# Side-chain changes in a minibinder against a bacterial mRNA interferase

The target was a bacterial mRNA interferase.

Target sequence: MSDETPTRGEVWLVRLPRAVGAELQRDRPAVVVSSPAFDTSLVRIIVPLTTWQSDFSERFNKFLIPVTDRNGLQADSAADFLQVRSVSTERLMRRVGVLRADEVEEIVAGIVIAIDYRA

Starting binder sequence: MEPPTFEEVKAEYERVRAEGGLATMKTIIRLMRSIRRLARSFGESMPPDVQAYLREVYDYLADRLPEAAR

Co-folded model of the target and the binder:
């Protein structure tokens, strides 16, 4: 049994359900972006990651996450902020690492832009 | 990565706008992200004239996104 509580900035292996259309699916790493204030919730807001491809540099919604000693990724990855979603903590299988705080903030900035939030 | 300065954000925005670079979503989103990084670096200490400028530019960029998406 894992003692770990998923929290903001952590990279977890997530089990995504079968997808429709352009939605990401299957087991893959994902970063938790929800505030730690909600760590007692049974859900988390996450952004799934995919393996980086060179043409992603021209896409407006793909952010490069280079592999590091701390983040547990097998290869340089893309965070696609349009794929943000809420998942049950039951889908978060195991923690594999952590992103830098500035990387999380860039992903969150993309989400904020995508939902047209203007404070 | 280090946050940008106000002068860097202002100069880049003005250059890109003058060159017609606000035609693509990628460029607009990059500028909007840069504004957000700068605003975060001020915390609670942002001067009111800087705040007003950044809000005006951010809202202008956000309003252009649907046009750039066509």
């Amino acid at each position: 049994m894992s003692d770990e509580t998923p929290t903001r900035g952590e990279v977890w292996l997530v089990r995504l359900p079968r997808a429709v259309g352009a939605e990401l699916q299957r087991d893959r790493p994902a970063v938790v972006v929800s505030s730690p204030a909600f760590d007692t919730s049974l859900v988390r807001i996450i952004v799934p990651l995919t393996t980086w491809q060179s043409d992603f540099s021209e896409r407006f919604n793909k952010f490069l996450i280079p592999v590091t000693d701390r983040n547990g990724l097998q290869a340089d990855s893309a965070a696609d902020f349009l794929q943000v979603r809420s998942v049950s903590t039951e889908r978060l299988m195991r923690r594999v690492g952590v992103l830098r705080a500035d990387e999380v903030e860039e992903i969150v900035a993309g989400i904020v832009i995508a939902i047209d939030y203007r404070a | 990565m280090e946050p940008p300065t106000f002068e860097e954000v202002k100069a880049e925005y003005e250059r890109v706008r003058a060159e017609g670079g606000l035609a693509t979503m990628k460029t607009i989103i990059r500028l909007m992200r840069s504004i957000r990084r700068l605003a975060r670096s001020f915390g609670e200490s942002m001067p009111p004239d800087v705040q007003a400028y950044l809000r005006e530019v951010y809202d202008y960029l956000a309003d252009r996104l649907p046009e750039a998406a066509r």

All structures and binding outcomes described here were computed, not measured.

## Trial 1: Arg36Ile/Arg55Val

Arg36Ile/Arg55Val greatly underperformed in silico against the starting design, which served as the template (the best design so far). On binder helix 2, Ile36 kept the arginine's packing against target Ala109 and Val112 and added Ile113. On helix 3, Val55 lost the hydrogen bond to the backbone of target Ala119. Elsewhere, binder Asp59 gained a salt bridge to target Arg118, while binder Met1 lost its backbone hydrogen bond to target Asp102. The lost bonds may have outweighed the gains.

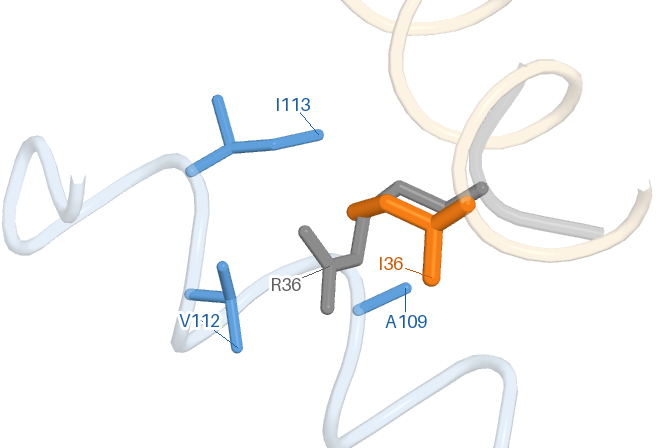
Arg36Ile, with the old side chain in gray, the new in orange, and target Ala109, Val112 and Ile113 in blue. Dashes in these pictures mark polar contacts in a single prediction; the text goes by what most predictions agree on, which may be fewer bonds.

## Trial 2: Met25Ser/Asp63Glu

By the model, Met25Ser/Asp63Glu was far less likely to bind than the template. No reliable binding mode emerged. Met25, on helix 2, had rested against target Phe60, and Asp63, on helix 3, had formed a salt bridge with target Arg118. Serine offers little to an aromatic ring, and the longer glutamate may have misplaced the charge.

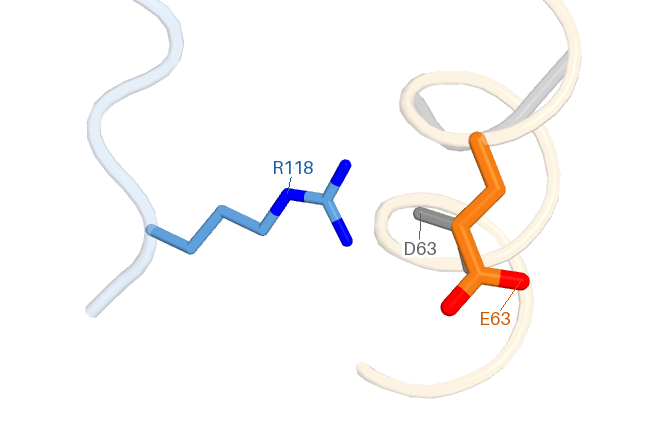
Asp63Glu beside target Arg118.

## Trial 3: Ile29Arg/Asp59Glu

The Ile29Arg/Asp59Glu variant underperformed by a wide margin in silico, and its placement was uncertain. Ile29, on helix 2, had packed against target Phe60 and Ile113, whereas Asp59, on helix 3, only grazed target Arg118. Putting a charge against that hydrophobic patch was a plausible cost, although the two changes were not separated.

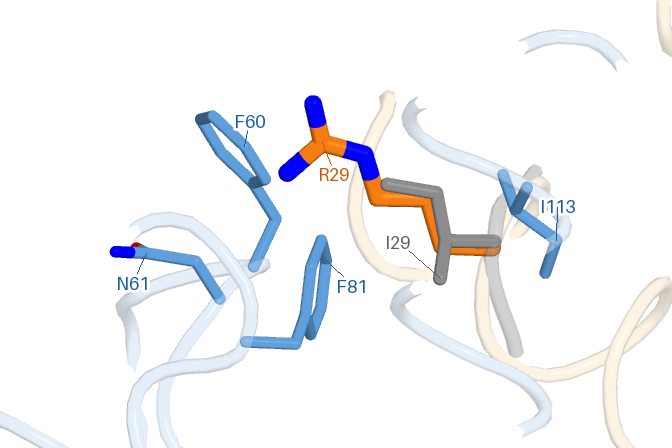
Ile29Arg laid onto the earlier design's pose, with target Phe60, Asn61, Phe81 and Ile113.

## Trial 4: Ile29Ala/Ala62Val

Ile29Ala/Ala62Val also made binding much less likely in the model, which found no convincing complex. Alanine may have been too short to cover the patch around target Phe60 and Ile113. Ala62, on helix 3, had lightly touched target Asp116 and Arg118, and valine, being bulkier and less suited to helices, could have added its own penalty.

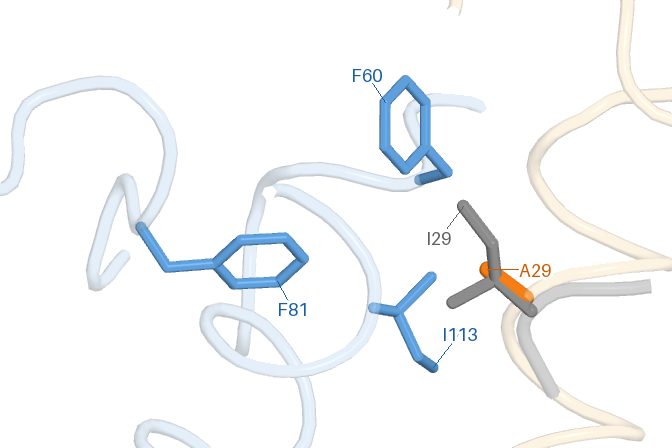
Ile29Ala with target Phe60, Phe81 and Ile113.

## Trial 5: Ile29Met/Asp59Gln

With Ile29Met/Asp59Gln, the binder underperformed the template in silico. Met29 retained target Phe60 and Ile113 and reached Phe81, while Gln59 packed against target Arg118 and hydrogen-bonded to it. Binder Arg33, however, lost its packing on target Phe63. The contacts did not readily explain the decline, though ordering a flexible methionine or removing a negative charge near target Arg118 may have contributed.

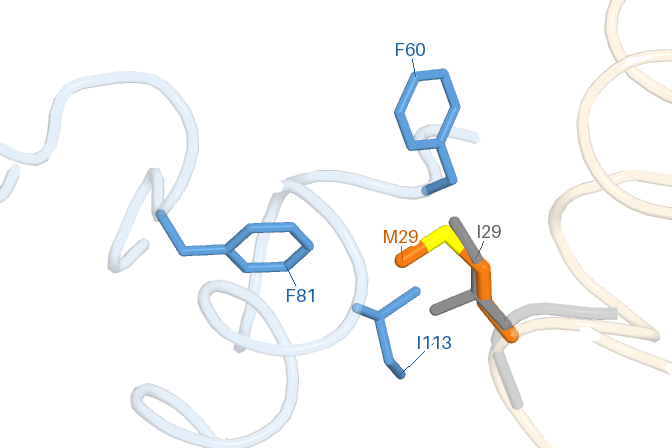
Ile29Met with target Phe60, Phe81 and Ile113.

## Trial 6: Arg36Tyr/Tyr58Trp

Arg36Tyr/Tyr58Trp outperformed the starting design in silico and became the template. Tyr36 preserved the packing against target Ala109 and Val112, a nonpolar surface suited to a ring. On helix 3, Tyr58 had only brushed target Val112, Ile113 and Tyr117. Trp58 packed against the first two and hydrogen-bonded to the backbone of the third. The larger indole, with its NH donor, plausibly filled this site better, but neither change was tested alone.

Binder Asp59 also gained a salt bridge to target Arg118, and binder Arg33 shifted its packing from target Phe63 to Ala109. Binder Lys26 and Arg40 stopped packing against target Glu58 and Glu105, respectively.

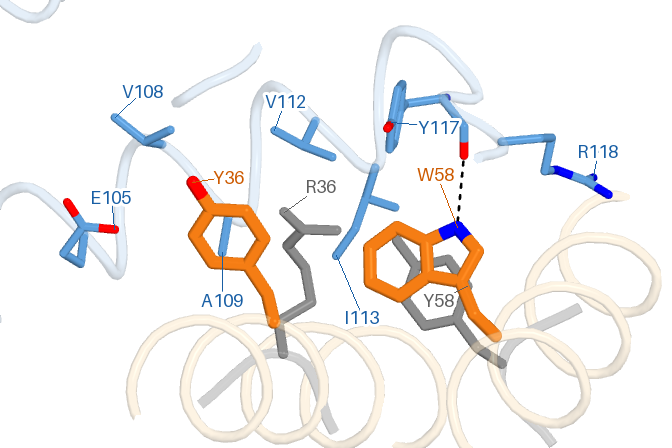
Arg36Tyr/Tyr58Trp with target Glu105, Val108, Ala109, Val112, Ile113, Tyr117 and Arg118.

## Trial 7: Arg37Tyr/Leu65Asp

Compared with the new template, Arg37Tyr/Leu65Asp was far less likely to bind, by the model, and had no dependable orientation. Arg37, on helix 2, had packed against target Glu106 and formed a salt bridge that tyrosine cannot make. Leu65, on helix 3, had just reached target Ile113, so aspartate there may have brought charge into nonpolar surroundings.

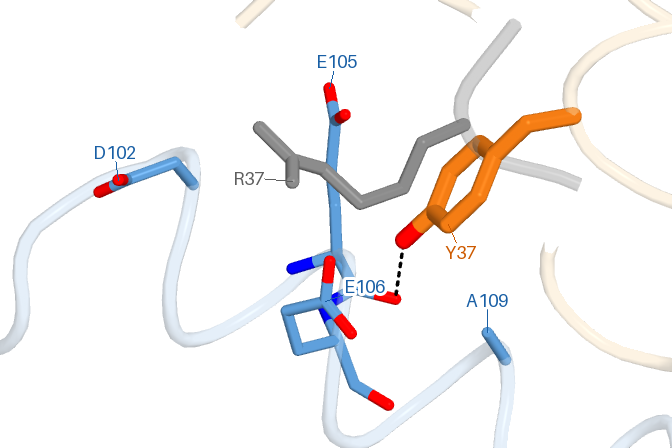
Arg37Tyr with target Asp102, Glu105, Glu106 and Ala109.

## Trial 8: Arg33Lys/Arg40Met

In silico, Arg33Lys/Arg40Met underperformed heavily. On helix 2, Lys33 kept both the salt bridge to target Glu106 and the packing on Ala109. Arg40, on the same helix, had paired with target Glu105 despite lying near the like charge of target Arg8, whereas Met40 made no lasting contact. Losing that ion pair may have mattered, and lysine may have been an imperfect substitute for arginine's broad, flat charged group.

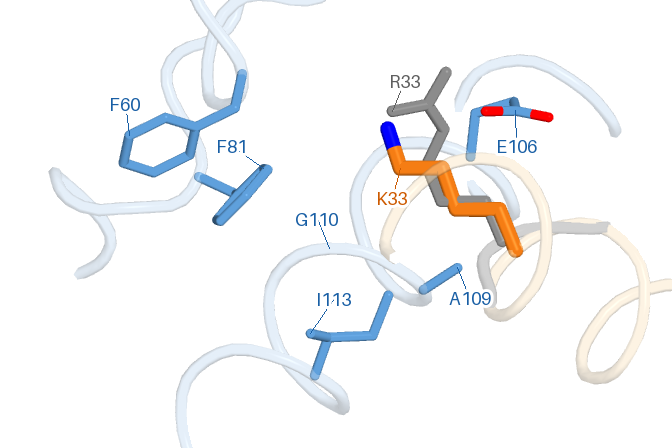
Arg33Lys with target Phe60, Phe81, Glu106, Ala109, Gly110 and Ile113.

## Trial 9: Met1Phe/Met32Phe

The model judged Met1Phe/Met32Phe much less likely to bind and could not place it with confidence. Met1, in the N-terminal loop, had made only glancing contact with target Asp102 and Glu106, while Met32, on helix 2, lay against target Ile113. A rigid ring may not have fitted where methionine could bend.

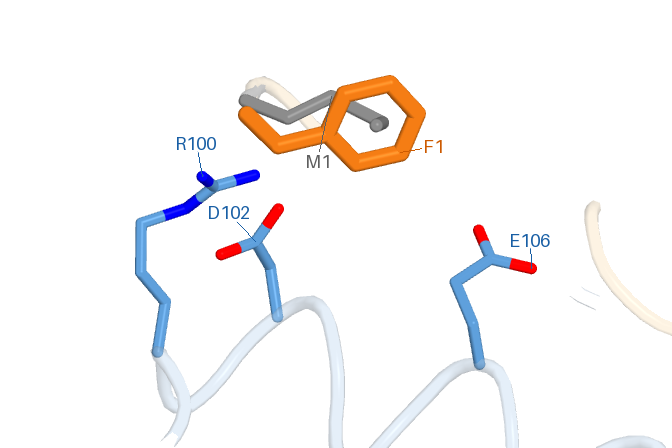
Met1Phe laid onto the earlier design's pose, with target Arg100, Asp102 and Glu106.

## Trial 10: Met32Val/Arg33Glu

Met32Val/Arg33Glu strongly underperformed the template in silico, leaving the complex ill defined. Glu33 reversed the charge of a side chain that had paired with target Glu106, probably turning attraction into repulsion. The shorter Val32 may also have failed to reach target Ile113.

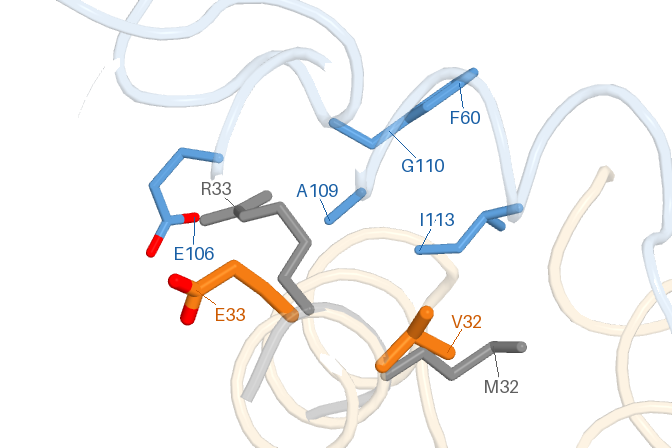
Met32Val/Arg33Glu laid onto the earlier design's pose, with target Phe60, Glu106, Ala109, Gly110 and Ile113.

## Trial 11: Asp59Glu/Leu65His

Binding became far less likely with Asp59Glu/Leu65His, according to the model, and no trustworthy arrangement was found. Glutamate kept the charge of Asp59, but its extra length may have disturbed the salt bridge to target Arg118. Histidine also replaced a hydrophobic neighbor of target Ile113 with a polar one, so either change could have been responsible.

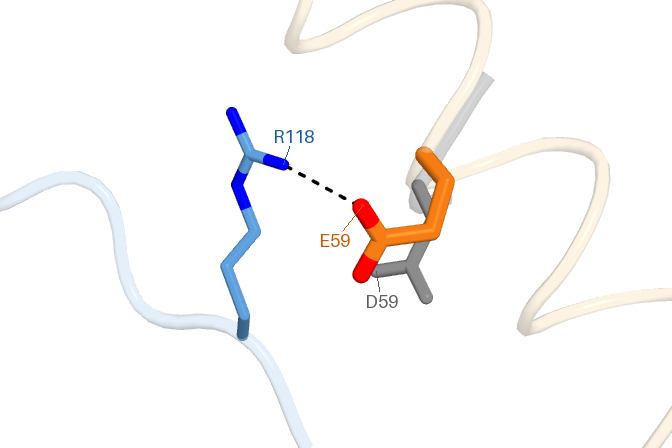
Asp59Glu beside target Arg118.

## Trial 12: Arg33Phe/Asp59Arg

The Arg33Phe/Asp59Arg pair underperformed severely in silico, with no credible binding geometry. It removed the binder's partners in the salt bridges to target Glu106 and Arg118. Phenylalanine has no charge to offer the former, and arginine would be expected to repel the latter.

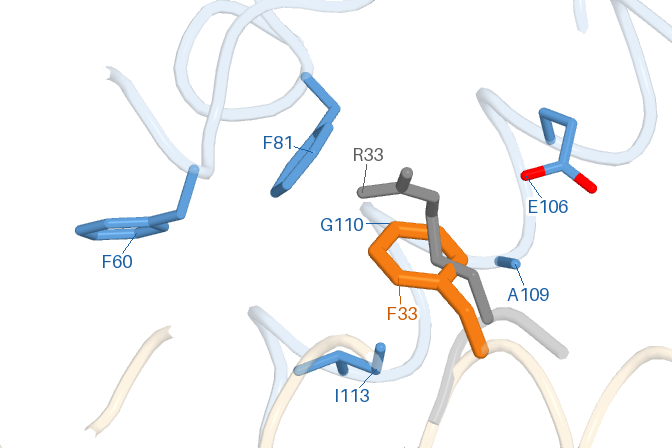
Arg33Phe with target Phe60, Phe81, Glu106, Ala109, Gly110 and Ile113.

## Trial 13: Arg37Asn/Trp58Gln

Arg37Asn/Trp58Gln left the design much less likely to bind in the model, and its position was unresolved. Neutral Asn37 could not sustain the ion pair with target Glu106. Gln58 could in principle still donate a hydrogen bond to target Tyr117, but it lacked the ring surface that had covered target Val112 and Ile113. Both losses may have contributed.

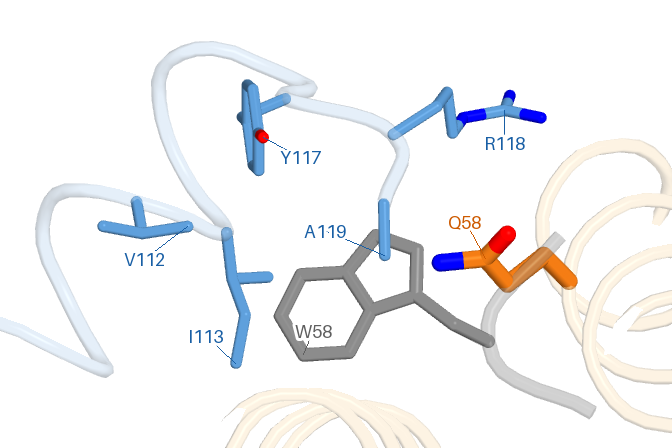
Trp58Gln with target Val112, Ile113, Tyr117, Arg118 and Ala119.

## Trial 14: Ile29Val/Arg30Asp

By the model, Ile29Val/Arg30Asp was more likely to bind, and both changes entered the template. Val29 stayed against target Phe60 but exchanged Ile113 for Phe81, and binder Lys26 regained its packing on target Glu58. Given the earlier arginine, alanine and methionine variants, a compact, branched hydrophobic residue seemed to suit position 29. Its helix 2 neighbor, position 30, had no persistent target contact before or after, yet the charge reversal there could have helped indirectly.

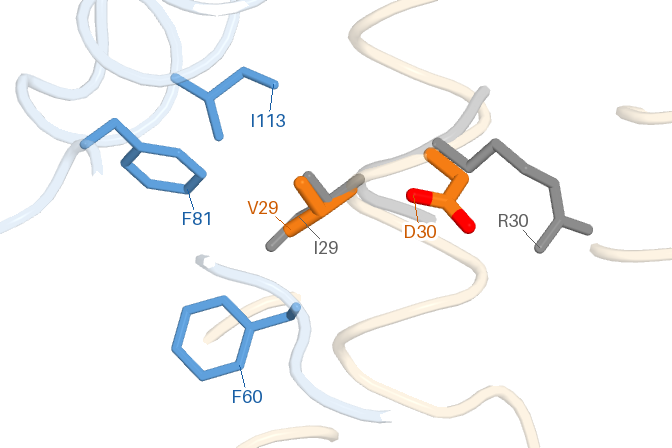
Ile29Val/Arg30Asp with target Phe60, Phe81 and Ile113.

## Trial 15: Leu38Lys/Phe42Glu

Against the updated template, Leu38Lys/Phe42Glu greatly underperformed in silico. Neither helix 2 position held a target contact in either design, but the interface shifted. Binder Lys26 traded its hydrogen bond to target Ser57 for packing, and binder Arg33 gained target Gly110 and Ile113. Binder Val29 lost target Phe81, and binder Trp58 lost its bond to target Tyr117. Replacing hydrophobic residues with charged ones may have unsettled the binder's own helix packing.

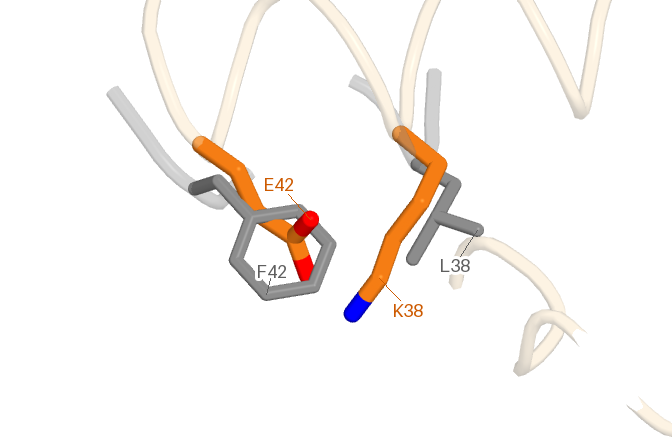
Leu38Lys/Phe42Glu, with no target residue near enough to be drawn.

## Trial 16: Arg55Lys/Asp59Asn

The model found Arg55Lys/Asp59Asn far less likely to bind. Lys55 packed against target Ala119, which Arg55 had only skimmed in this template, and binder Trp58 added packing on target Tyr117. Asn59 exchanged the salt bridge with target Arg118 for a hydrogen bond to the backbone of Ala119. The new contacts apparently did not make up for the ion pair, though a cost from Lys55 remained possible.

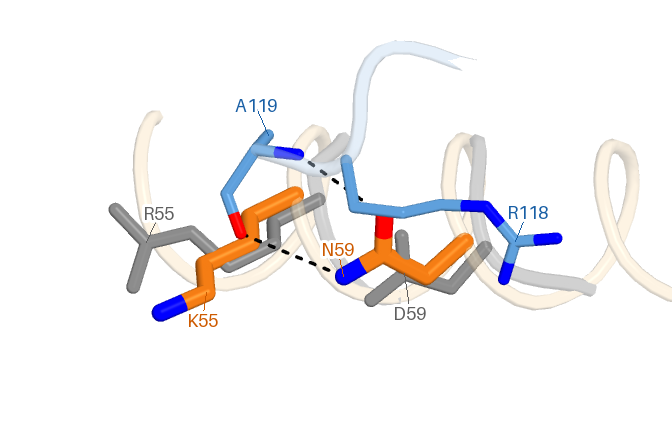
Arg55Lys/Asp59Asn with target Arg118 and Ala119.

## Trial 17: Ala11Arg/Leu31Phe

Ala11Arg/Leu31Phe performed about as well as the template in silico and was not carried forward. Neither position 11, on helix 1, nor position 31, on helix 2, steadily engaged the target before or after, which may explain the tolerance. Binder Arg33 gained a hydrogen bond to the backbone of target Glu106 without evident benefit.

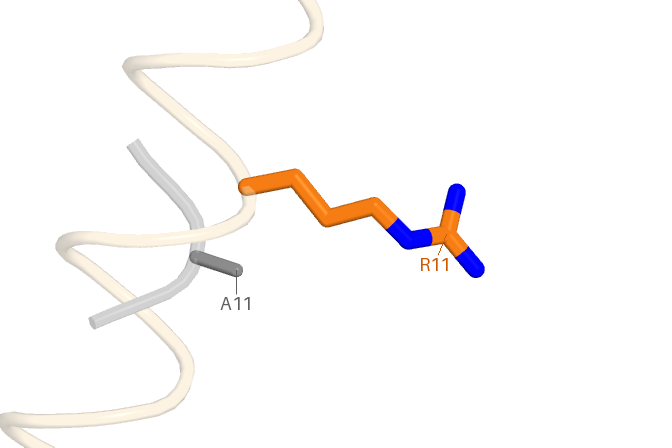
Ala11Arg, with the old binder laid onto the new pose and no target residue near enough to be drawn.

## The final design

The best design came from trial 14 and carried Ile29Val/Arg30Asp/Arg36Tyr/Tyr58Trp. It far outperformed the starting design in silico, and its interface was predicted with confidence.

Final binder sequence: MEPPTFEEVKAEYERVRAEGGLATMKTIVDLMRSIYRLARSFGESMPPDVQAYLREVWDYLADRLPEAAR

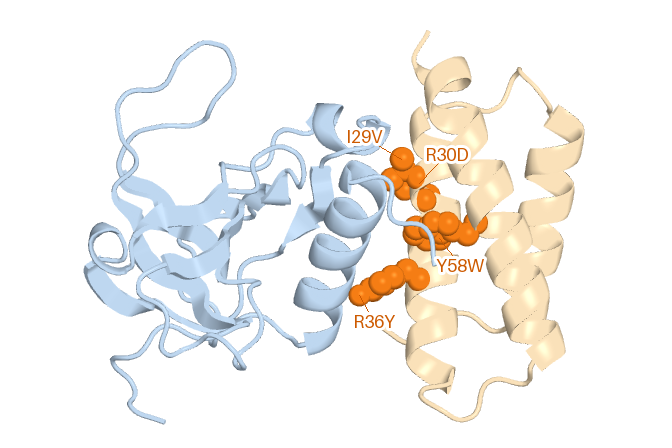
The whole final complex, with the target in pale blue, the binder in pale orange and the side chains that differ from the start as orange spheres.

## What the predictions favored

The predictions favored a closely fitted hydrophobic center built from binder helices 2 and 3. Met25 and a compact, branched Val29 covered target Phe60, with Val29 also reaching Phe81, and flexible Met32 met target Ile113. Aromatic residues at binder positions 36 and 58 lay over target Ala109, Val112 and Ile113, with Trp58 also bonding to the backbone of target Tyr117.

Complementary polar groups surrounded this center. Binder arginines 33 and 37 paired with target Glu106, and binder Arg40 with target Glu105. Binder aspartates 59 and 63 paired with target Arg118, against which the binder's small Ala62 packed. Binder Lys26 and Met1 added hydrogen bonds to target Ser57 and Asp102, respectively.

The predictions disfavored removing or reversing the paired charges, and even the variants with lysine at 33 or glutamate at 59 or 63 fared poorly. They also argued against a charged, very small or long residue at 29, substitutions that reshaped the methionines at 25 and 32, and polar replacements for hydrophobic residues at 38, 42, 58 and 65. Because every change was tried in a pair, these preferences for individual positions remained inferences.